Researcher: The target is a carbohydrate-binding domain-containing protein: MEDVTVQDNKTYVCKQVQDDTGNSSLSAINWEAFEALELVETVTGIHPKERTEVRICWSRSHLHIRFRCSDSYAHSTFTKRDDPLYEQDVVEMFIDETGAGTRYMELEISPNNIVFDALVTHDGEAVTNLDLAWRFEGMTTSVERLDEDILMYFIHIPVENFKLPIEPGVSWRVNFYRIDEDEQGFREFQAWQPTGAINYHLPSKFGRLTFV

The starting minibinder has 71 residues: LPFTLEEIQKGIRRPLSKAVDVAQRTGNDEKGTELYRVAQELLANDDPTDEETEDALERILELIEQIYADQ

In silico complex, binder last:
């Protein structure tokens, strides 16, 4: 019964925007012009208790990502870059530029805007190395609470962080995740492409991000 | 049990999170997923008996130990 629940790999079509003055600004991007992807519970693919939407676009200078999270309660006590954010509330993006499943970038953002970033090495069965000294250079992030129930995460990554140029027709293997903890300590593990287990380090399960 | 459900939930939070992380990193998907399931069932029970709480805690601690041993 292993992997009999393999789901179709999802694809997100990442549309180009023009660079503008202040291209790290959230107000410069018309996010409603881009389709939302939604996260599901990572084991079974069912609808999660707390909805998470992600919109992505790119420009010649940056990759732009927005998480829109339903969240009536957010808990984060971390204060330092690369703190273990996965132990509390967090949103995540994993990027495998080549699709080989052996090396990928891991990005995590907490509700209080603390960043965890690492370069991961994976042998097809497990993580074999986690390079915590690796960083997304020049990346800007912000977190805004729209009301008591919505958290917005904004992420702007300079393209120089990627080994391959972003051009129309390029496709990456990626996934998006969220860990949400409620007031009772119940944790919900969400993924765009469900992994089938409580394990986000399954690059064979990643979806596709295709640039146009 | 000498502890309230809230005290138990608080006490297992960090050990649970660390064990799930170890299971992810080592590819121990079966035990990591089972640990998550047992923990969630305990948390979803609004009024567990002492026996139910003890049984769940025993299973949680056993799974944590096994995950670390499999490392």
């Amino acid at each position: 019964m292993e992997d009999v629940t393999v789901q179709d790999n999802k694809t997100y079509v990442c549309k180009q925007v023009q660079d503008d003055t202040g291209n790290s600004s959230l107000s410069a991007i018309n996010w409603e012009a881009f389709e939302a992807l939604e996260l599901v519970e990572t084991v079974t693919g069912i609808h999660p208790k707390e909805r998470t939407e992600v919109r992505i676009c790119w420009s010649r200078s940056h990759l732009h990502i927005r998480f829109r999270c339903s969240d009536s309660y957010a808990h984060s006590t971390f204060t330092k870059r690369d703190d273990p954010l996965y132990e509390q509330d967090v949103v995540e993006m994993f990027i495998d530029e080549t699709g080989a499943g052996t090396r990928y970038m891991e990005l995590e953002i907490s509700p209080n805007n603390i960043v965890f970033d690492a370069l991961v090495t994976h042998d097809g069965e497990a993580v074999t190395n986690l390079d915590l000294a690796w960083r997304f250079e020049g990346m800007t992030t912000s977190v805004e609470r729209l009301d008591e129930d919505i958290l917005m995460y904004f992420i702007h990554i300079p393209v120089e962080n990627f080994k391959l140029p972003i051009e129309p027709g390029v496709s990456w293997r990626v996934n998006f995740y969220r860990i949400d903890e409620d007031e009772q300590g119940f944790r919900e593990f969400q993924a765009w492409q469900p992994t089938g287990a409580i394990n986000y380090h399954l690059p064979s399960k990643f979806g596709r991000l295709t640039f146009v | 049990l000498p502890f309230t459900l809230e005290e138990i939930q608080k006490g297992i939070r960090r050990p649970l999170s660390k064990a799930v992380d170890v299971a992810q990193r080592t590819g121990n998907d079966e035990k990591g997923t089972e640990l998550y399931r047992v923990a969630q069932e305990l948390l979803a029970n609004d009024d567990p008996t002492d026996e139910e709480t003890e049984d769940a805690l025993e299973r949680i601690l056993e799974l944590i130990e096994q995950i670390y041993a499999d490392q």

Where do they meet?

Modeller: Binder helices 1 and 2 lie against the target's strands and loop from E181 to F189, a loop from G196 to N199, and nearby residues including E41, V43 and E87. All structures and binding effects here are predictions, not experimental measurements.

Researcher: With the start as the baseline, what does Q24H do?

Modeller: Binder Q24, in helix 1, rests against target I198 and N199 and hydrogen bonds to the Y200 backbone. With histidine, predicted affinity is about the same, so the baseline stays. H24 touches I198 and bonds to its backbone. Elsewhere, binder V20 reaches target I198, and binder D21 forms a salt bridge with target R187. The new contacts may offset those lost.

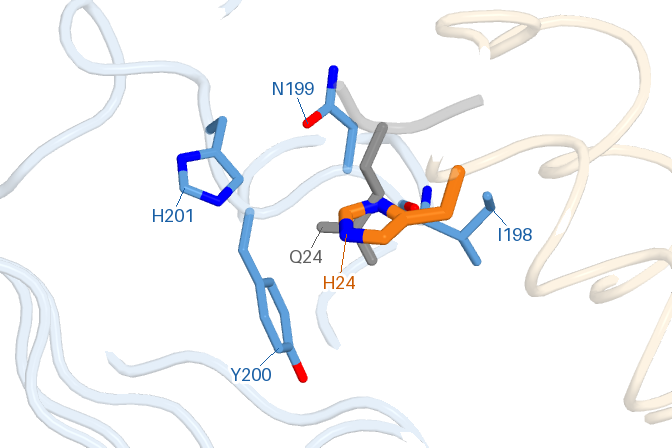
Q24H, with the old side chain gray, the new one orange, and target I198, N199 and Y200 blue. These views use one predicted model apiece and draw its polar contacts as dashes; some don't hold up in repeat predictions, and the text doesn't count them.

Researcher: What about R13D?

Modeller: Binder R13, in helix 1, lies against target E181 and forms a salt bridge with it. Predicted affinity decreases, so arginine stays. The aspartate cannot be placed reliably, but a negative charge would probably be repelled by this acidic stretch.

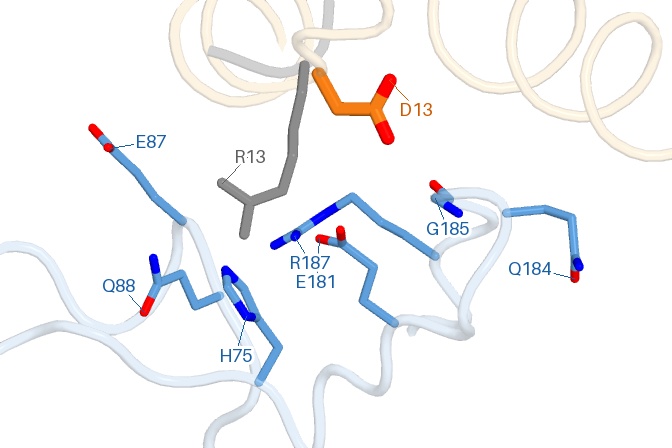
R13D laid onto the baseline pose, near target E181, Q184 and R187.

Researcher: And L43A, in helix 2?

Modeller: Binder L43 leans on target F186. The swap leaves predicted affinity essentially unchanged and is not kept. Alanine still touches F186. Binder Q9 and A39 also reach that ring as Q40 leaves it, and binder R13 meets target G185. The neighbours seem to compensate for the smaller side chain.

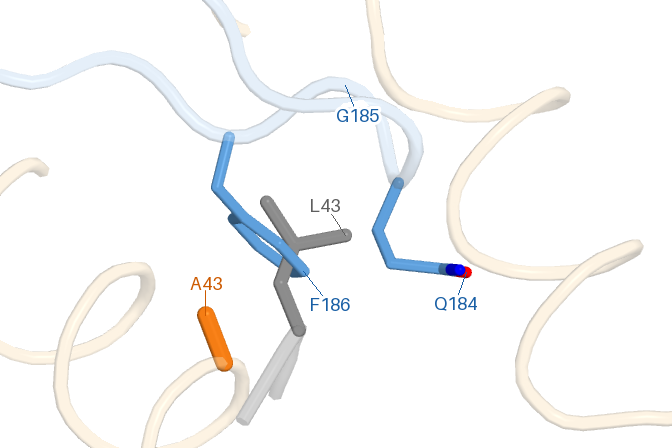
L43A beside target Q184, G185 and F186.

Researcher: How does T33L fare?

Modeller: Binder T33, in helix 2, contacts target V43 and hydrogen bonds to the backbone of target I198. Predicted affinity decreases sharply, and threonine remains. Leucine's position is uncertain. It has no hydroxyl to make that bond and may be too bulky for the space between the two target loops.

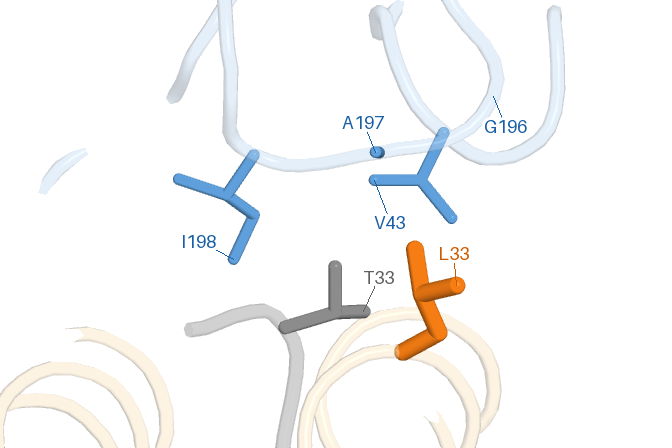
T33L among target V43, A197 and I198.

Researcher: What happens with R14I?

Modeller: Binder R14, in helix 1, has no consistent contact with the target. Predicted affinity holds roughly level, so the baseline stands. Isoleucine only grazes target Q184, while binder D21 gains a salt bridge to target R187. Position 14 appears too peripheral to matter much.

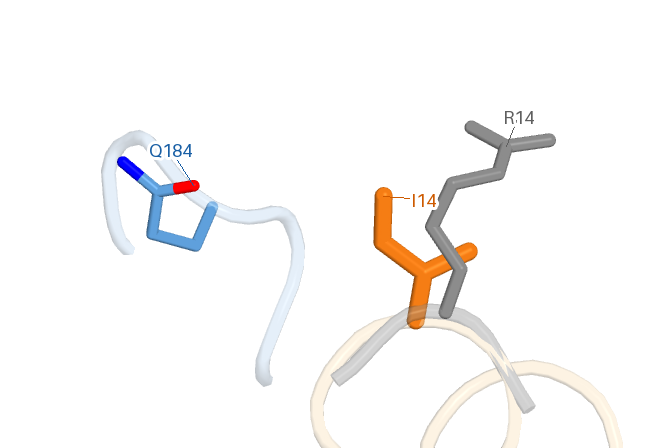
R14I near target Q184, with the old binder laid onto the new pose.

Researcher: And V20A?

Modeller: Binder V20, in helix 1, sits against target F189. Here predicted affinity decreases, so valine is retained. There is no dependable placement for alanine, but losing two methyl groups probably leaves the aromatic ring less well covered.

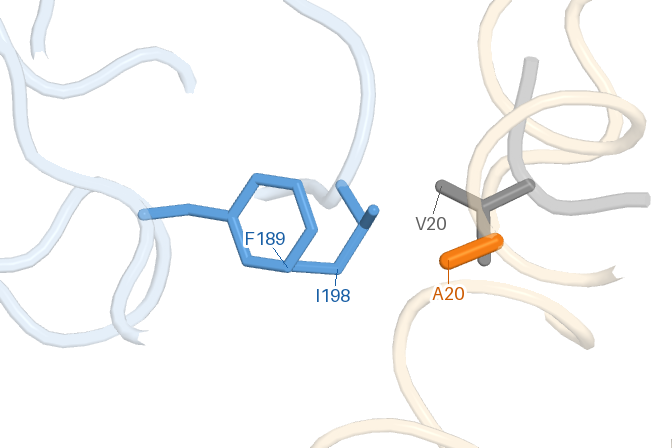
V20A facing target F189 and I198.

Researcher: What does Q40L do?

Modeller: Binder Q40, in helix 2, touches target F186. Predicted affinity increases, and this variant becomes the baseline. Leucine keeps the F186 contact and also nestles against target E41. A nonpolar side chain likely suits the phenyl ring and the glutamate's carbon stem better than an amide, which costs more to remove from water.

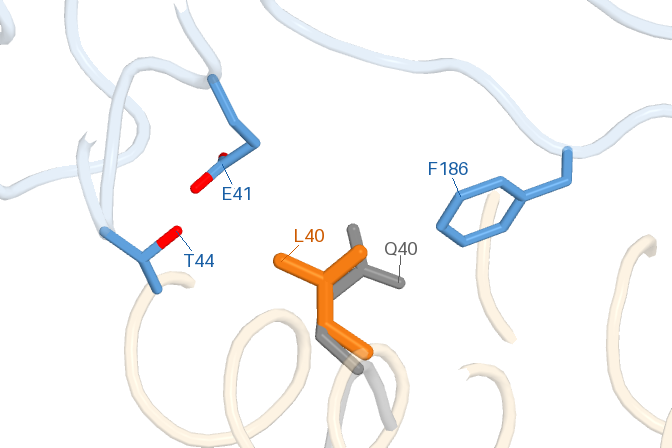
Q40L near target E41, T44 and F186, with the old binder laid onto the new pose.

Researcher: With L40 in place, what about Y36F?

Modeller: In this baseline, binder Y36 in helix 2 is surrounded by target E41, V43, F186, F189 and I198. It hydrogen bonds to E41 and the F189 backbone. The swap brings a large decrease in predicted affinity and is dropped. Phenylalanine has no reliable pose, but it differs only by the missing hydroxyl, which suggests that this group's hydrogen bonding anchors the ring.

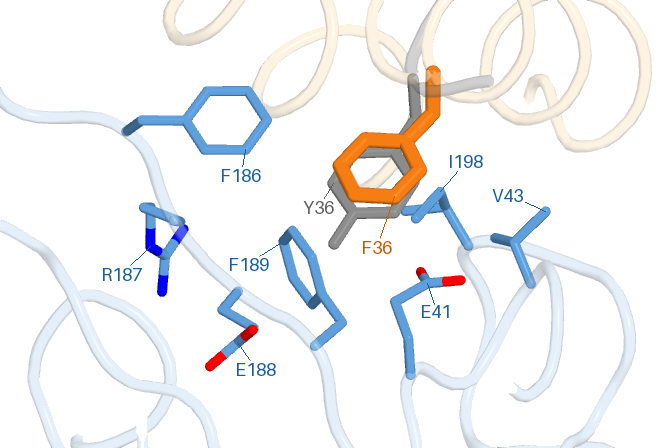
Y36F among target E41, V43, F186, F189 and I198.

Researcher: And Y36W?

Modeller: This replaces the same tyrosine, with its bonds to target E41 and F189. Predicted affinity again decreases steeply, so Y36 stays. Where tryptophan would settle is unclear. It can donate a hydrogen bond, but its larger ring probably cannot reproduce tyrosine's geometry.

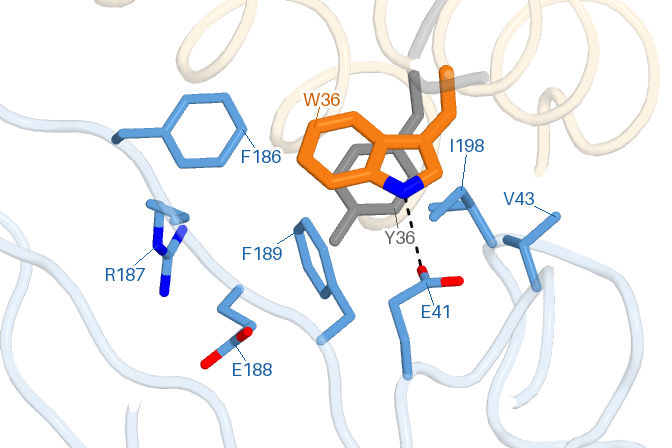
Y36W with target E41, F186, F189 and I198.

Researcher: How about D29S?

Modeller: Binder D29, in helix 2, lies against target N199 and hydrogen bonds to it. With serine, predicted affinity decreases, and the swap is set aside. Its contacts are uncertain, though serine may be too small to cover N199 as aspartate does.

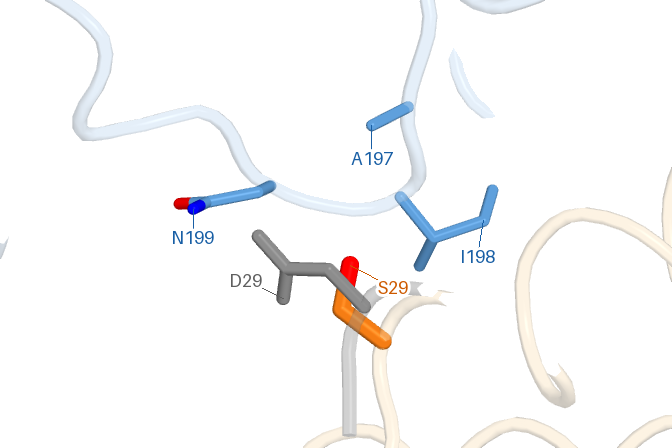
D29S beside target A197, I198 and N199.

Researcher: What comes of G11A?

Modeller: Binder G11, in helix 1, makes no persistent target contact. Predicted affinity scarcely moves, and the baseline is unchanged. Alanine makes no such contact either. It generally favors a helix more than glycine does, but no benefit shows here.

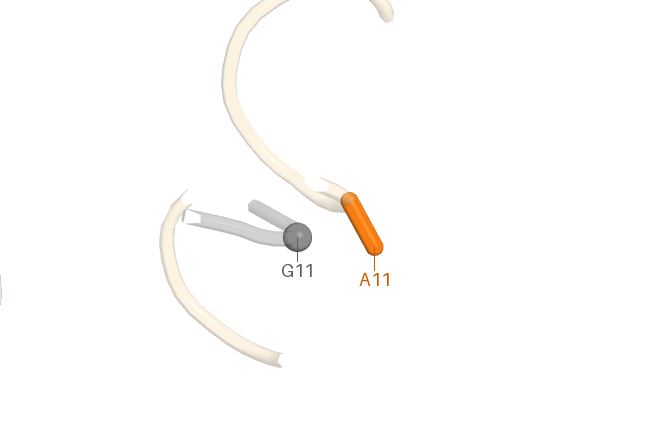
G11A, with no target residue close enough to be drawn.

Researcher: What about Y36R?

Modeller: Binder Y36 holds its ring among target V43, F186, F189 and I198 while bonding to E41. Predicted affinity decreases greatly, so tyrosine is kept. Arginine cannot be positioned with confidence. It could in principle pair with E41, but its charge is probably ill suited to those nonpolar neighbours. Together with Y36F and Y36W, this suggests that both ring shape and hydroxyl matter.

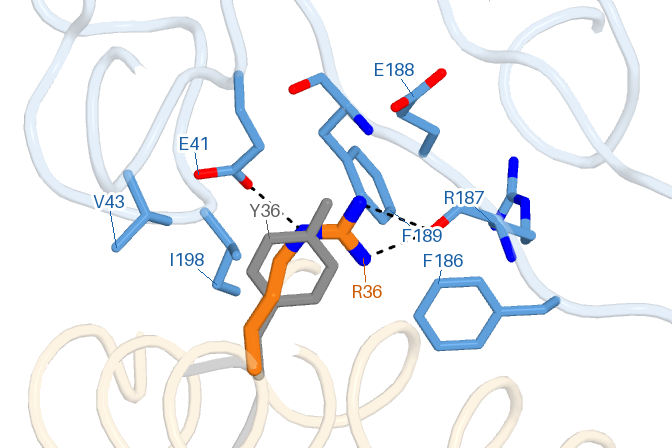
Y36R among target E41, V43, F186 and F189.

Researcher: And D29I?

Modeller: Binder D29 touches target N199 and shares a hydrogen bond with it. Predicted affinity increases, so I29 joins L40 in the baseline. Isoleucine rests on N199 without that bond, and binder Q24 gains a hydrogen bond to the backbone of target I198. Given the result with serine, covering this loop with enough bulk seems more useful than offering it a polar group.

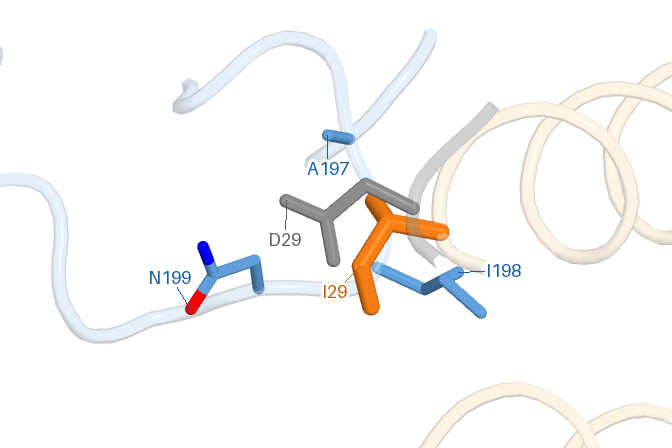
D29I next to target A197, I198 and N199.

Researcher: What does L16V do?

Modeller: Binder L16, in helix 1, has no stable contact with the target. There is a large increase in predicted affinity, and V16 enters the baseline. Valine merely brushes target F186, but binder R13 gains a hydrogen bond to target Q184, and binder R25 a salt bridge to target E87. Valine's own contact does not explain so large an effect. The shorter side chain may let helix 1 settle differently, bringing those arginines to their partners.

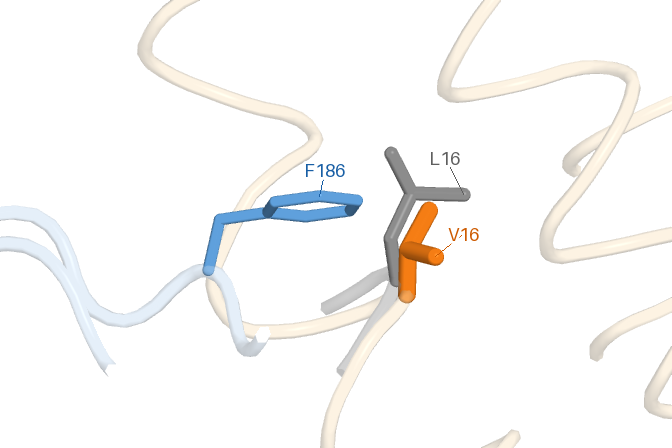
L16V near target F186.

Researcher: And K10Q?

Modeller: Binder K10, in helix 1, lies against target Q184. Predicted affinity is much the same, so lysine stays. Glutamine has no lasting target contact, suggesting that the touch on Q184 contributes little.

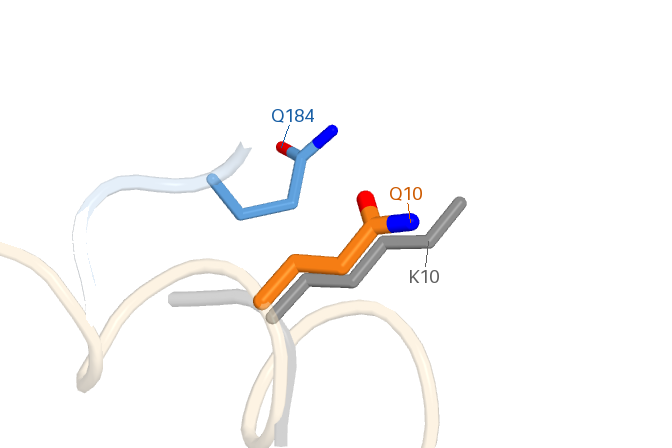
K10Q near target Q184.

Researcher: Which variant ranks highest overall?

Modeller: The one combining L16V, D29I and Q40L. Its predicted affinity is far above the start's, and its interface is modelled with confidence. Its sequence is: LPFTLEEIQKGIRRPVSKAVDVAQRTGNIEKGTELYRVALELLANDDPTDEETEDALERILELIEQIYADQ

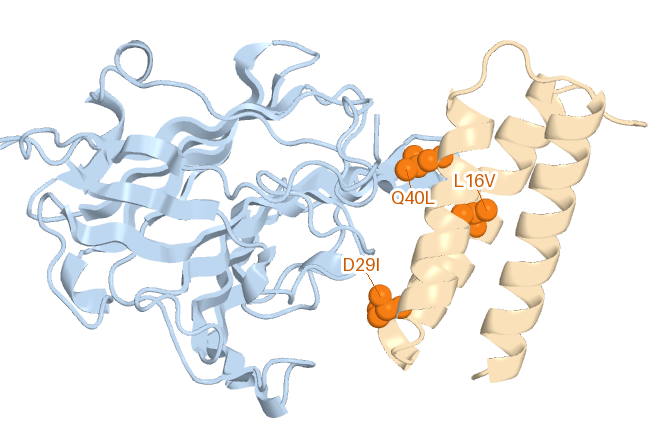
The whole final complex, with the target pale blue, the binder pale orange, and side chains that differ from the start as orange spheres.

Researcher: What does this target want from a binder?

Modeller: The predictions favor close packing over target V43, F186, F189 and I198, secured by hydrogen bonds to the target's backbone. On binder helix 2, that means tyrosine at 36, bonding to target E41 and the F189 backbone, and threonine at 33, bonding to the I198 backbone. Nonpolar side chains are favored on either side: isoleucine at 29 against target I198 and N199, and leucine at 40 against target E41 and F186.

On helix 1, they favor valine at 20, over target F189 and I198, and the compact valine over leucine at 16. Positive charges complement the target's acidic residues: in the final model, binder R13 pairs with target D182, rather than E181 as at the start, and binder R25 with target E87. Binder positions 10, 11, 14, 24 and 43 each tolerate the one swap tried, without a predicted gain.

The predictions weigh most heavily against phenylalanine, tryptophan or arginine at binder position 36 and leucine at 33. They also disfavor reversing the charge at 13, or shrinking 20 to alanine or 29 to serine.